A tyrosine, offering both an aromatic face and a hydroxyl group, marks this site on a response regulator receiver domain-containing protein from Bacteroidota. It shares a helix with a phenylalanine and a methionine, forming a nonpolar strip with acidic residues at either end.

Target sequence: MTNKIEKLKCILLIDDDEATNFYHQMILEDEGIDMHIQSARSAKEGLDFLLSKGDFVGYPLPGIIFLDINMPGMNGWDFLEEYNELSKDIHERSVVTILTTSDNPDDKERAAKIPIVKEFVHKPLTPEAFWKVAKENFVVN

Starting minibinder, 67 residues: RARFYFERFARQYPRRNGPEAARARDDADLRRYRRRIAADYRAAVLRLHRSGLISRRLFRRMLREVQ

Backbone model:
């Protein structure tokens, strides 16, 4: 399969709900993209992947991160704070799309003030929302 | 064709739940593992529907694969 999206080698899905991660991975696979799709069930696991800790050694860094806000413990806002503290080589190579069920308009306003957050999307991830993010931030052939 | 949702779920299952089932010692172990995968798949599909993430039509299609 040919990768239609230049320089995008990995997508990271961060959501504490395994069912949601499974479903979003299916949606992405159905779009015919041929790249690594990584699921993380917590903000901590997502950060461990980005830092290539343990079993995560050898994977390409994600170019797109789909992030749930409402997670127990370390939530999506906490993730973004930690992510921003990573080296420039890591966080400058990725764009973040928030995926959430939140109806709180304050969340959308907060997200709009964070430069690395490129989209704020209500769950579920759709093919249309994915391609919008891809086309706005990468060269799509 | 009709089983592609469940097959995709099952393919990911060892990565999420450990490789222990890939080393089934006998046929009874393998049958128990398959039943566990199917039960977890049904639970995942129910959760997706209950959360409003999938339509009733897709819910029925996904559940049919393990009946």
């Amino acid at each position: 399969m040919t990768n239609k999206i230049e320089k995008l080698k990995c997508i990271l899905l961060i959501d504490d709900d395994e069912a949601t991660n499974f479903y979003h991975q299916m949606i992405l696979e159905d779009e015919g993209i041929d790249m690594h799709i990584q699921s993380a069930r917590s903000a901590k696991e997502g950060l461990d992947f980005l830092l290539s800790k343990g079993d995560f050694v050898g994977y390409p860094l994600p170019g797109i991160i789909f992030l749930d806000i409402n997670m127990p413990g370390m939530n999506g806002w906490d993730f973004l704070e930690e992510y921003n503290e990573l080296s420039k080589d890591i966080h400058e190579r990725s764009v973040v799309t928030i995926l959430t069920t939140s109806d709180n308009p304050d969340d959308k306003e907060r997200a709009a003030k964070i430069p690395i957050v490129k989209e704020f999307v209500h769950k579920p991830l759709t093919p249309e929302a994915f391609w919008k993010v891809a086309k706005e931030n990468f060269v799509v052939n | 064709r009709a089983r592609f949702y469940f097959e995709r779920f099952a393919r990911q299952y060892p990565r999420r739940n450990g490789p222990e089932a890939a080393r089934a010692r006998d046929d009874a172990d393998l049958r128990r593992y398959r039943r566990r995968i199917a039960a977890d798949y049904r639970a995942a599909v129910l959760r997706l529907h209950r959360s409003g993430l999938i339509s009733r039509r897709l819910f029925r299609r996904m559940l049919r694969e393990v009946q």

All structures and binding outcomes described here come from computation, and none has been measured.

At the start, binder L48, I54 and L58 gather around that tyrosine, target Y23. The binder's first helix lies against target F22 and M26, while binder R8 and R47 reach the acidic ends of the strip.

## Variant 1: lysine and two methionines

R16→K/L53→M/L58→M leaves predicted binding essentially unchanged from the starting design. In the binder's loop, M53 keeps the leucine's contacts with target T20, K123 and P124 and adds H24. Binder M58, in helix 4, lets go of target Y23, and K16 loses only marginal contacts. Small gains and losses may cancel, and the edits are not kept.

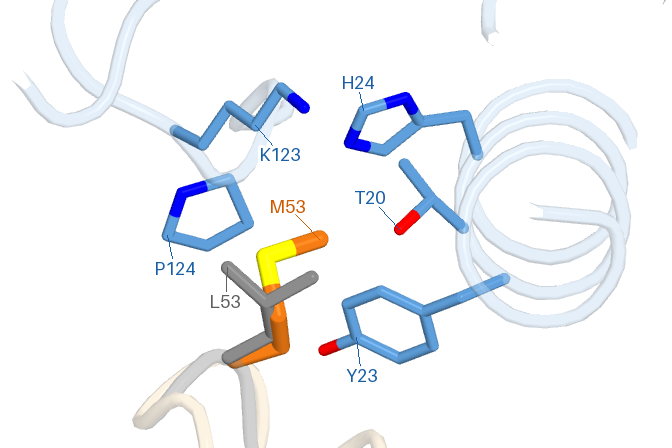
L53→M beside target T20, Y23, H24, K123 and P124, with the old side chain gray, the new one orange and target residues blue. Each close-up shows one of several predicted models, with close polar atoms joined by dashes; some don't hold up in repeat predictions, and the text doesn't count them.

## Variant 2: histidine in the loop

L53→H is predicted to bind worse than the starting design. The histidine retains the leucine's neighbours, reaches target Y23 and hydrogen-bonds to target T20, while binder L58 loses Y23. The new bond may not repay the cost of shielding a polar ring from water.

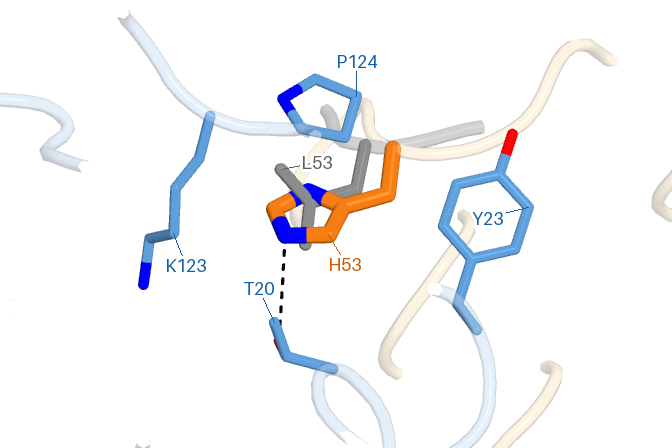
L53→H with target T20, Y23, K123 and P124.

## Variant 3: phenylalanine in helix 3

L48→F underperforms the starting design in silico by a wide margin. The ring adds target F22 to the leucine's partners, A19 and Y23, but the binder shifts. Its L53 loses target T20 and K123 while gaining Y23, and its I54 loses Y23. Phenylalanine appears too bulky to fit without displacing the loop.

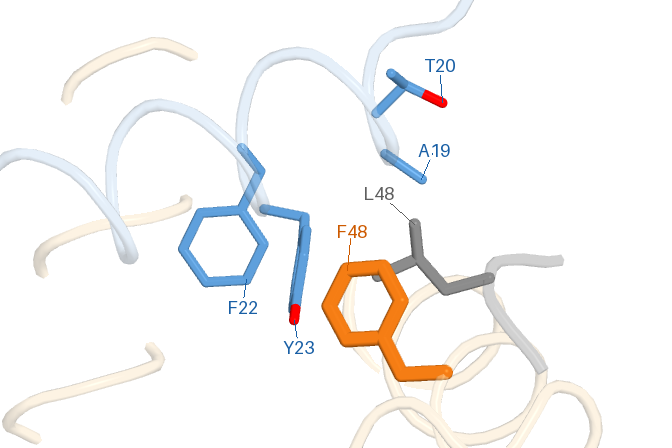
L48→F with target A19, T20, F22 and Y23.

## Variant 4: three edits along helix 1

With R8→Y/Q12→M/R15→L, the modelled interaction gets much weaker. Binder R8 forms salt bridges with target E29 and D30, rests against M26 and hydrogen-bonds to its backbone. Tyrosine touches target F22 and M26 and hydrogen-bonds to E29, but supplies no charge. Binder positions 12 and 15 make little or no contact either way, so losing R8 is the likeliest cause.

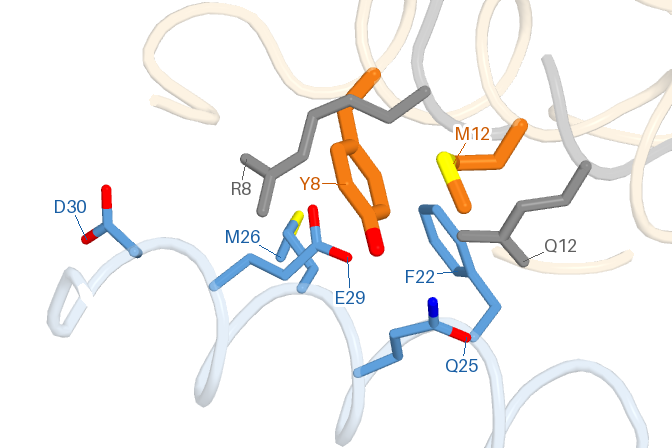
R8→Y/Q12→M with target F22, Q25, M26, E29 and D30.

## Variant 5: asparagine at position 16

R16→N ranks level with the starting design and is not kept. The arginine only grazes target E18, F22 and R41, and asparagine still grazes E18 and R41. This helix 1 side chain seems to contribute little.

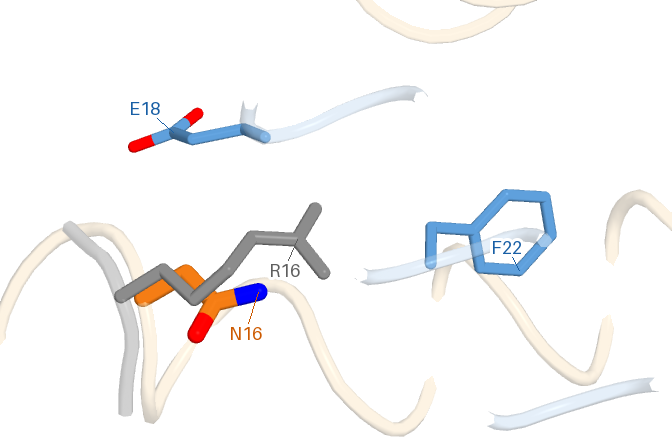
R16→N near target E18 and F22.

## Variant 6: glutamine at position 8

R8→Q reduces predicted binding. Glutamine stays against target M26 but loses the backbone hydrogen bond and the salt bridges to E29 and D30. A new contact between binder R16 and target F22 does not compensate. This single edit suggests that arginine's charge and reach matter beyond its packing.

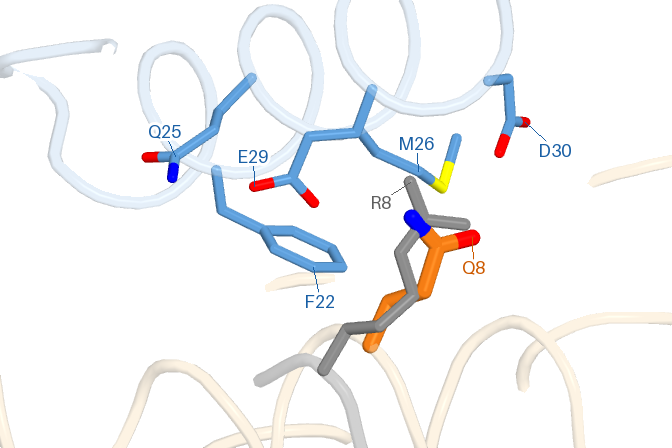
R8→Q with target F22, Q25, M26, E29 and D30.

## Variant 7: edits across three helices

R8→L/Y41→H/A44→S/L58→M ranks far worse than the starting design. The original residues meet target M26, E29 and D30 (R8), A19 (A44), Y23 (L58) and, faintly, F22 (Y41). The variant cannot be placed reliably, so its contacts are unknown. Leucine's inability to form salt bridges is one plausible cause among several.

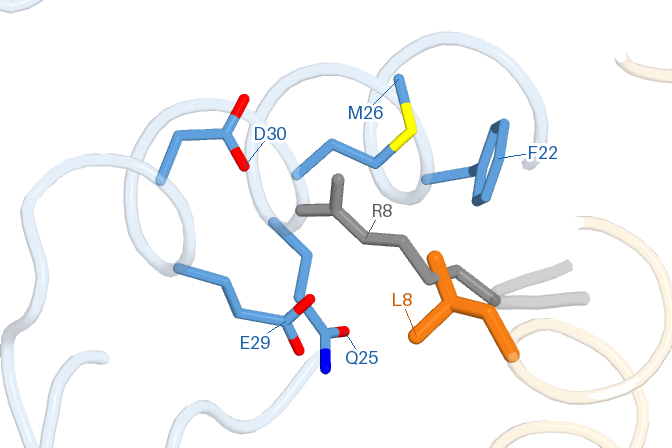
R8→L, laid onto the earlier design's pose, near target M26, E29 and D30.

## Variant 8: tyrosine in the loop

I54→Y is predicted to bind far worse. The binder's isoleucine sits against target Y23, and with tyrosine in its place no dependable binding arrangement emerges. The space probably suits a compact aliphatic group better than a long ring with a polar tip.

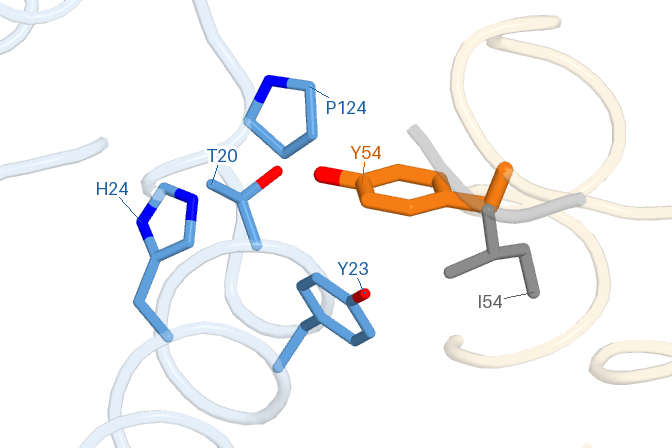
I54→Y with target T20, Y23, H24 and P124.

## Variant 9: charges on helix 1

Predicted binding is sharply reduced by Y5→E/R8→H/R15→K. The binder adopts a different pose in which none of these residues holds a stable contact, whereas its Y5 and R8 previously covered target M26. Adding an acid while removing an arginine plausibly makes this helix a poor match for target E29 and D30.

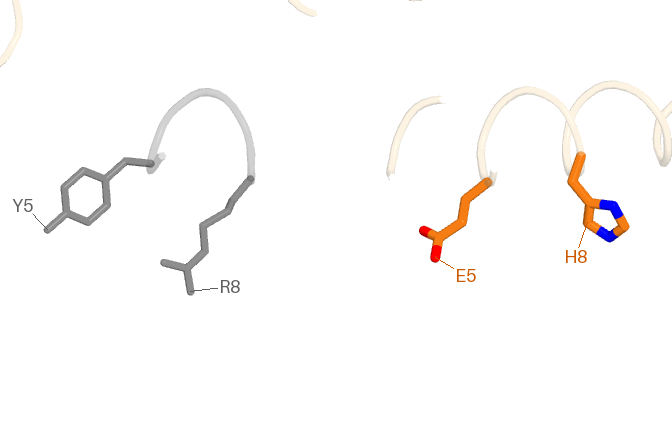
Y5→E/R8→H, with the old binder laid onto the new pose and no target residue close enough to draw.

## Variant 10: an acid and two changes of size

Q12→E/A44→L/L53→A greatly underperforms the starting design in silico and yields no trustworthy placement. Leucine may crowd target A19, which binder A44 touches, and alanine may leave a gap by target T20, K123 and P124. Binder E12 could also repel target E29. These possibilities cannot be separated here.

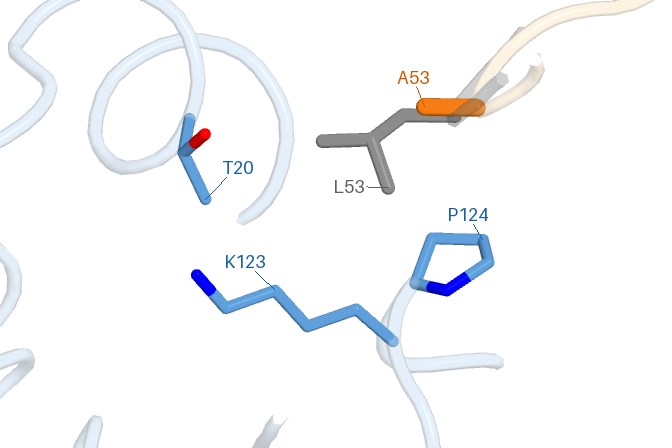
L53→A, laid onto the earlier design's pose, with target T20, K123 and P124.

## Variant 11: phenylalanine at position 12

Q12→F is predicted to bind better than the starting design. Where glutamine only brushes target F22, Q25 and E29, the ring settles against E18, N21 and F22, probably burying more surface beside helix 1. The gain comes even though binder R16 now approaches the like-charged target R41. This becomes the best design so far.

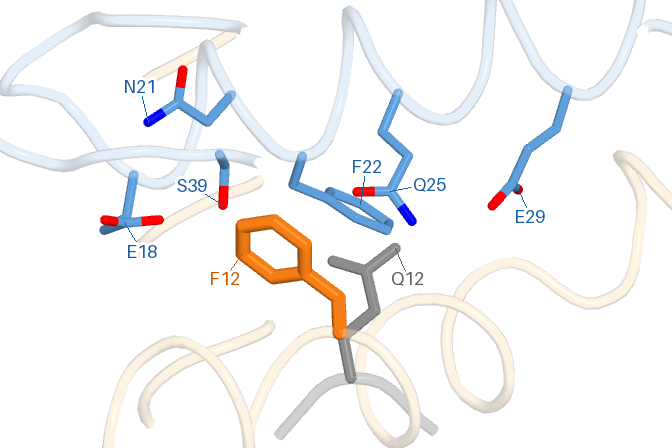
Q12→F with target E18, N21, F22, Q25, E29 and S39.

## Variant 12: alanine at position 16

Adding R16→A leaves predicted binding about the same. Alanine gives up the arginine's contacts with target E18 and R41 but also removes a positive charge beside R41, and the effects may offset each other. The best design so far retains R16.

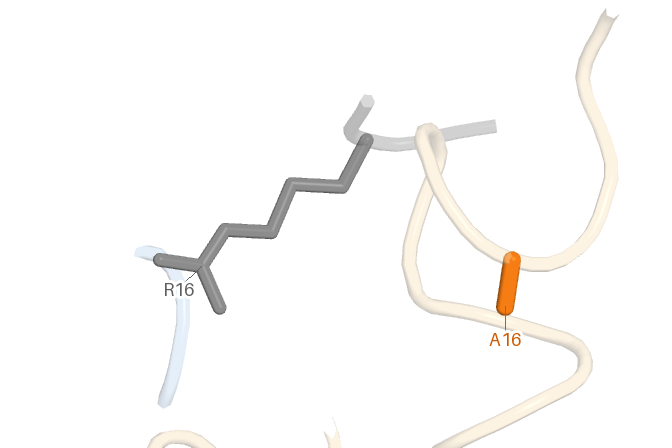
R16→A, with the old binder laid onto the new pose and no target residue near enough to show.

## Variant 13: alanine, lysine and tryptophan

With R16→A/R47→K/L53→W, the modelled interaction gets stronger. Binder W53 keeps target T20, K123 and P124, and adds both packing and a backbone hydrogen bond with Y23. Binder K47 preserves the salt bridge to target D17. Elsewhere, binder F9 gains target E18 and binder Y41 gains F22, though binder D40 nears the like-charged E18.

Since R16→A alone is neutral and R47→K is conservative, tryptophan is the likeliest contributor, but no variant isolates it. All three edits carry forward.

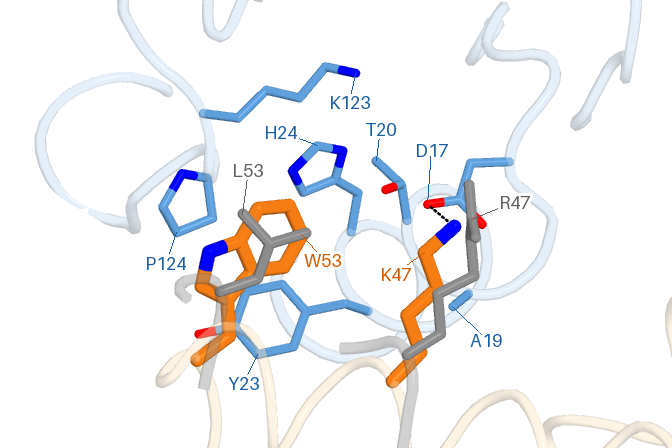
R47→K/L53→W with target D17, A19, T20, Y23, K123 and P124.

## Variant 14: positions 9, 44 and 47

F9→A/A44→S/K47→E ranks far below the best design so far, and its position on the target is uncertain. The edits remove the ring that meets target E18 and F22, put a hydroxyl where alanine meets target A19, and reverse the charge facing target D17. Any of these could hurt.

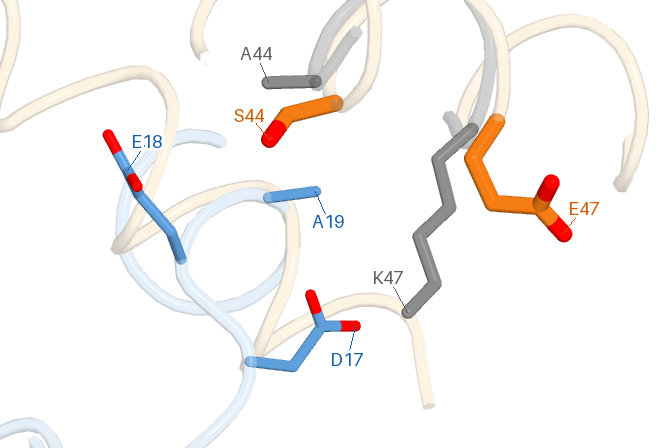
A44→S/K47→E, laid onto the earlier design's pose, with target D17, E18 and A19.

## Variant 15: helices 2 and 3

G18→P/P19→R/R31→E/D40→S outperforms the best design so far in silico. Binder positions 18 and 19 previously made no lasting contact. Now P18 lies against target D55 and F56, and R19 skims D55. Binder S40 removes a negative charge near target E18, while binder E31 stays out of contact.

Nearby packing rearranges: target E18 gains binder F12 and Y13 and loses F9, and target F22 loses binder Y41 and M62. Both the added surface and the relief of repulsion may help. All four edits are kept.

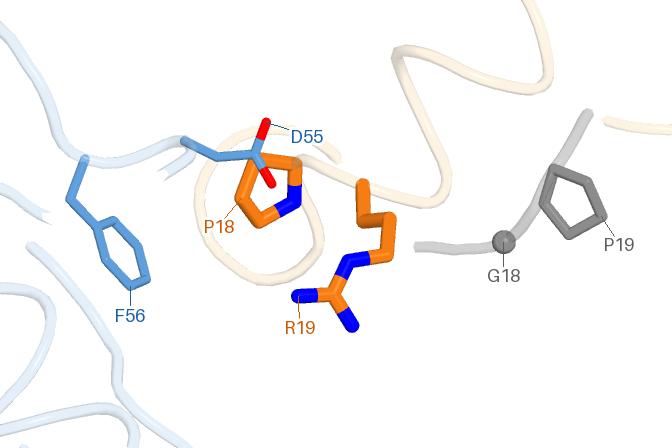
G18→P/P19→R, with the old binder laid onto the new pose, beside target D55 and F56.

## Variant 16: helix 1 and both loops

F9→E/A16→P/N17→K/I54→S is predicted to bind much worse, with no reliable arrangement to inspect. Polar groups replace the binder's nonpolar partners for target F22 and Y23, and the asparagine that hydrogen-bonds to target E18 is gone. Proline may also distort the end of helix 1. No single edit can be blamed.

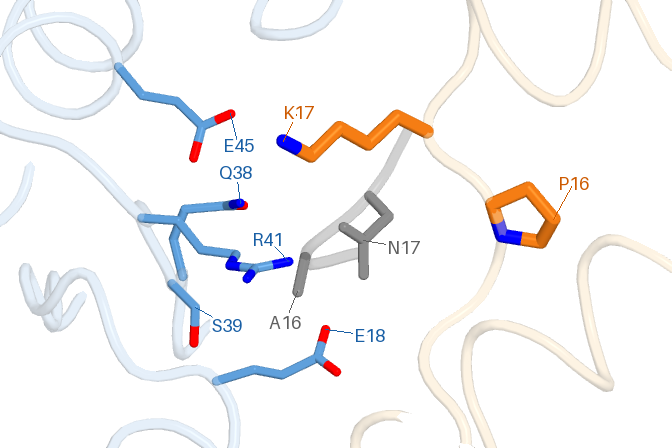
A16→P/N17→K, laid onto the earlier design's pose, with target E18, Q38, S39, R41 and E45.

## Variant 17: redistributing positive charge

A16→R/R19→I/K47→S ranks worse than the best design so far. Binder R16 gains a salt bridge to target E18, and binder Y41 and M62 return to target F22. However, binder S47 loses the salt bridge to target D17, binder P18 and I19 are out of contact with target D55, and binder F12 leaves E18. These losses apparently outweigh the gains, and the edits are dropped.

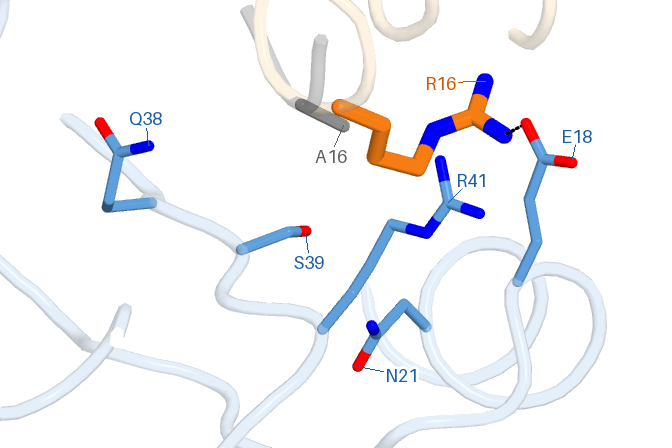
A16→R with target E18, N21, Q38, S39 and R41.

## What the target asks of a binder

Variant 15 is the best design overall and is predicted to bind far better than the start. It carries Q12→F/R16→A/G18→P/P19→R/R31→E/D40→S/R47→K/L53→W.

Final sequence: RARFYFERFARFYPRANPREAARARDDADLERYRRRIAASYRAAVLKLHRSGWISRRLFRRMLREVQ

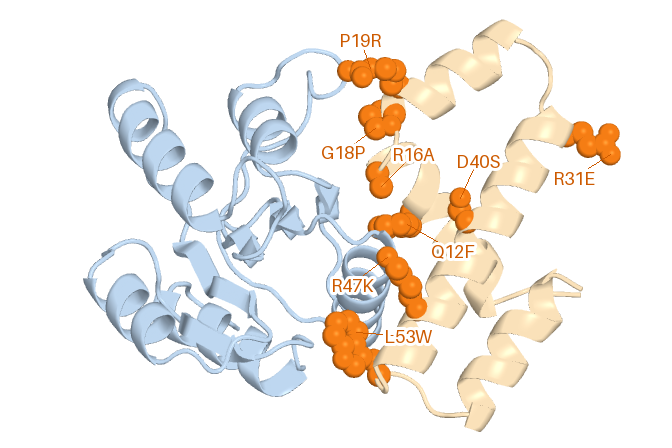
The final complex, with the target pale blue, the binder pale orange and side chains that differ from the start as orange spheres.

The predictions favor close nonpolar cover of the target helix: binder Y5 and M62 on M26, F9 and F12 on F22, A44 and L48 on A19, and L48, W53 and I54 on Y23. An aromatic ring helps at binder position 12. Position 53 accepts leucine, methionine or tryptophan but fares worse with histidine, and positions 48 and 54 prefer their aliphatic residues to the rings tried.

They also favor positive charges at both ends of this strip, with binder R8 facing target E29 and D30, and lysine or arginine at binder position 47 facing target D17. Around the rim, the best design offers N17 and a neutral position 40 to target E18, and P18 to target D55 and F56, although support for these comes only from combined edits. Binder position 16 tolerates several side chains.

The changes to avoid, by these predictions, are replacing binder R8 and putting bulky rings at positions 48 or 54. Less certainly, they also include removing the positive charge at 47 and replacing Y5, F9 or A44.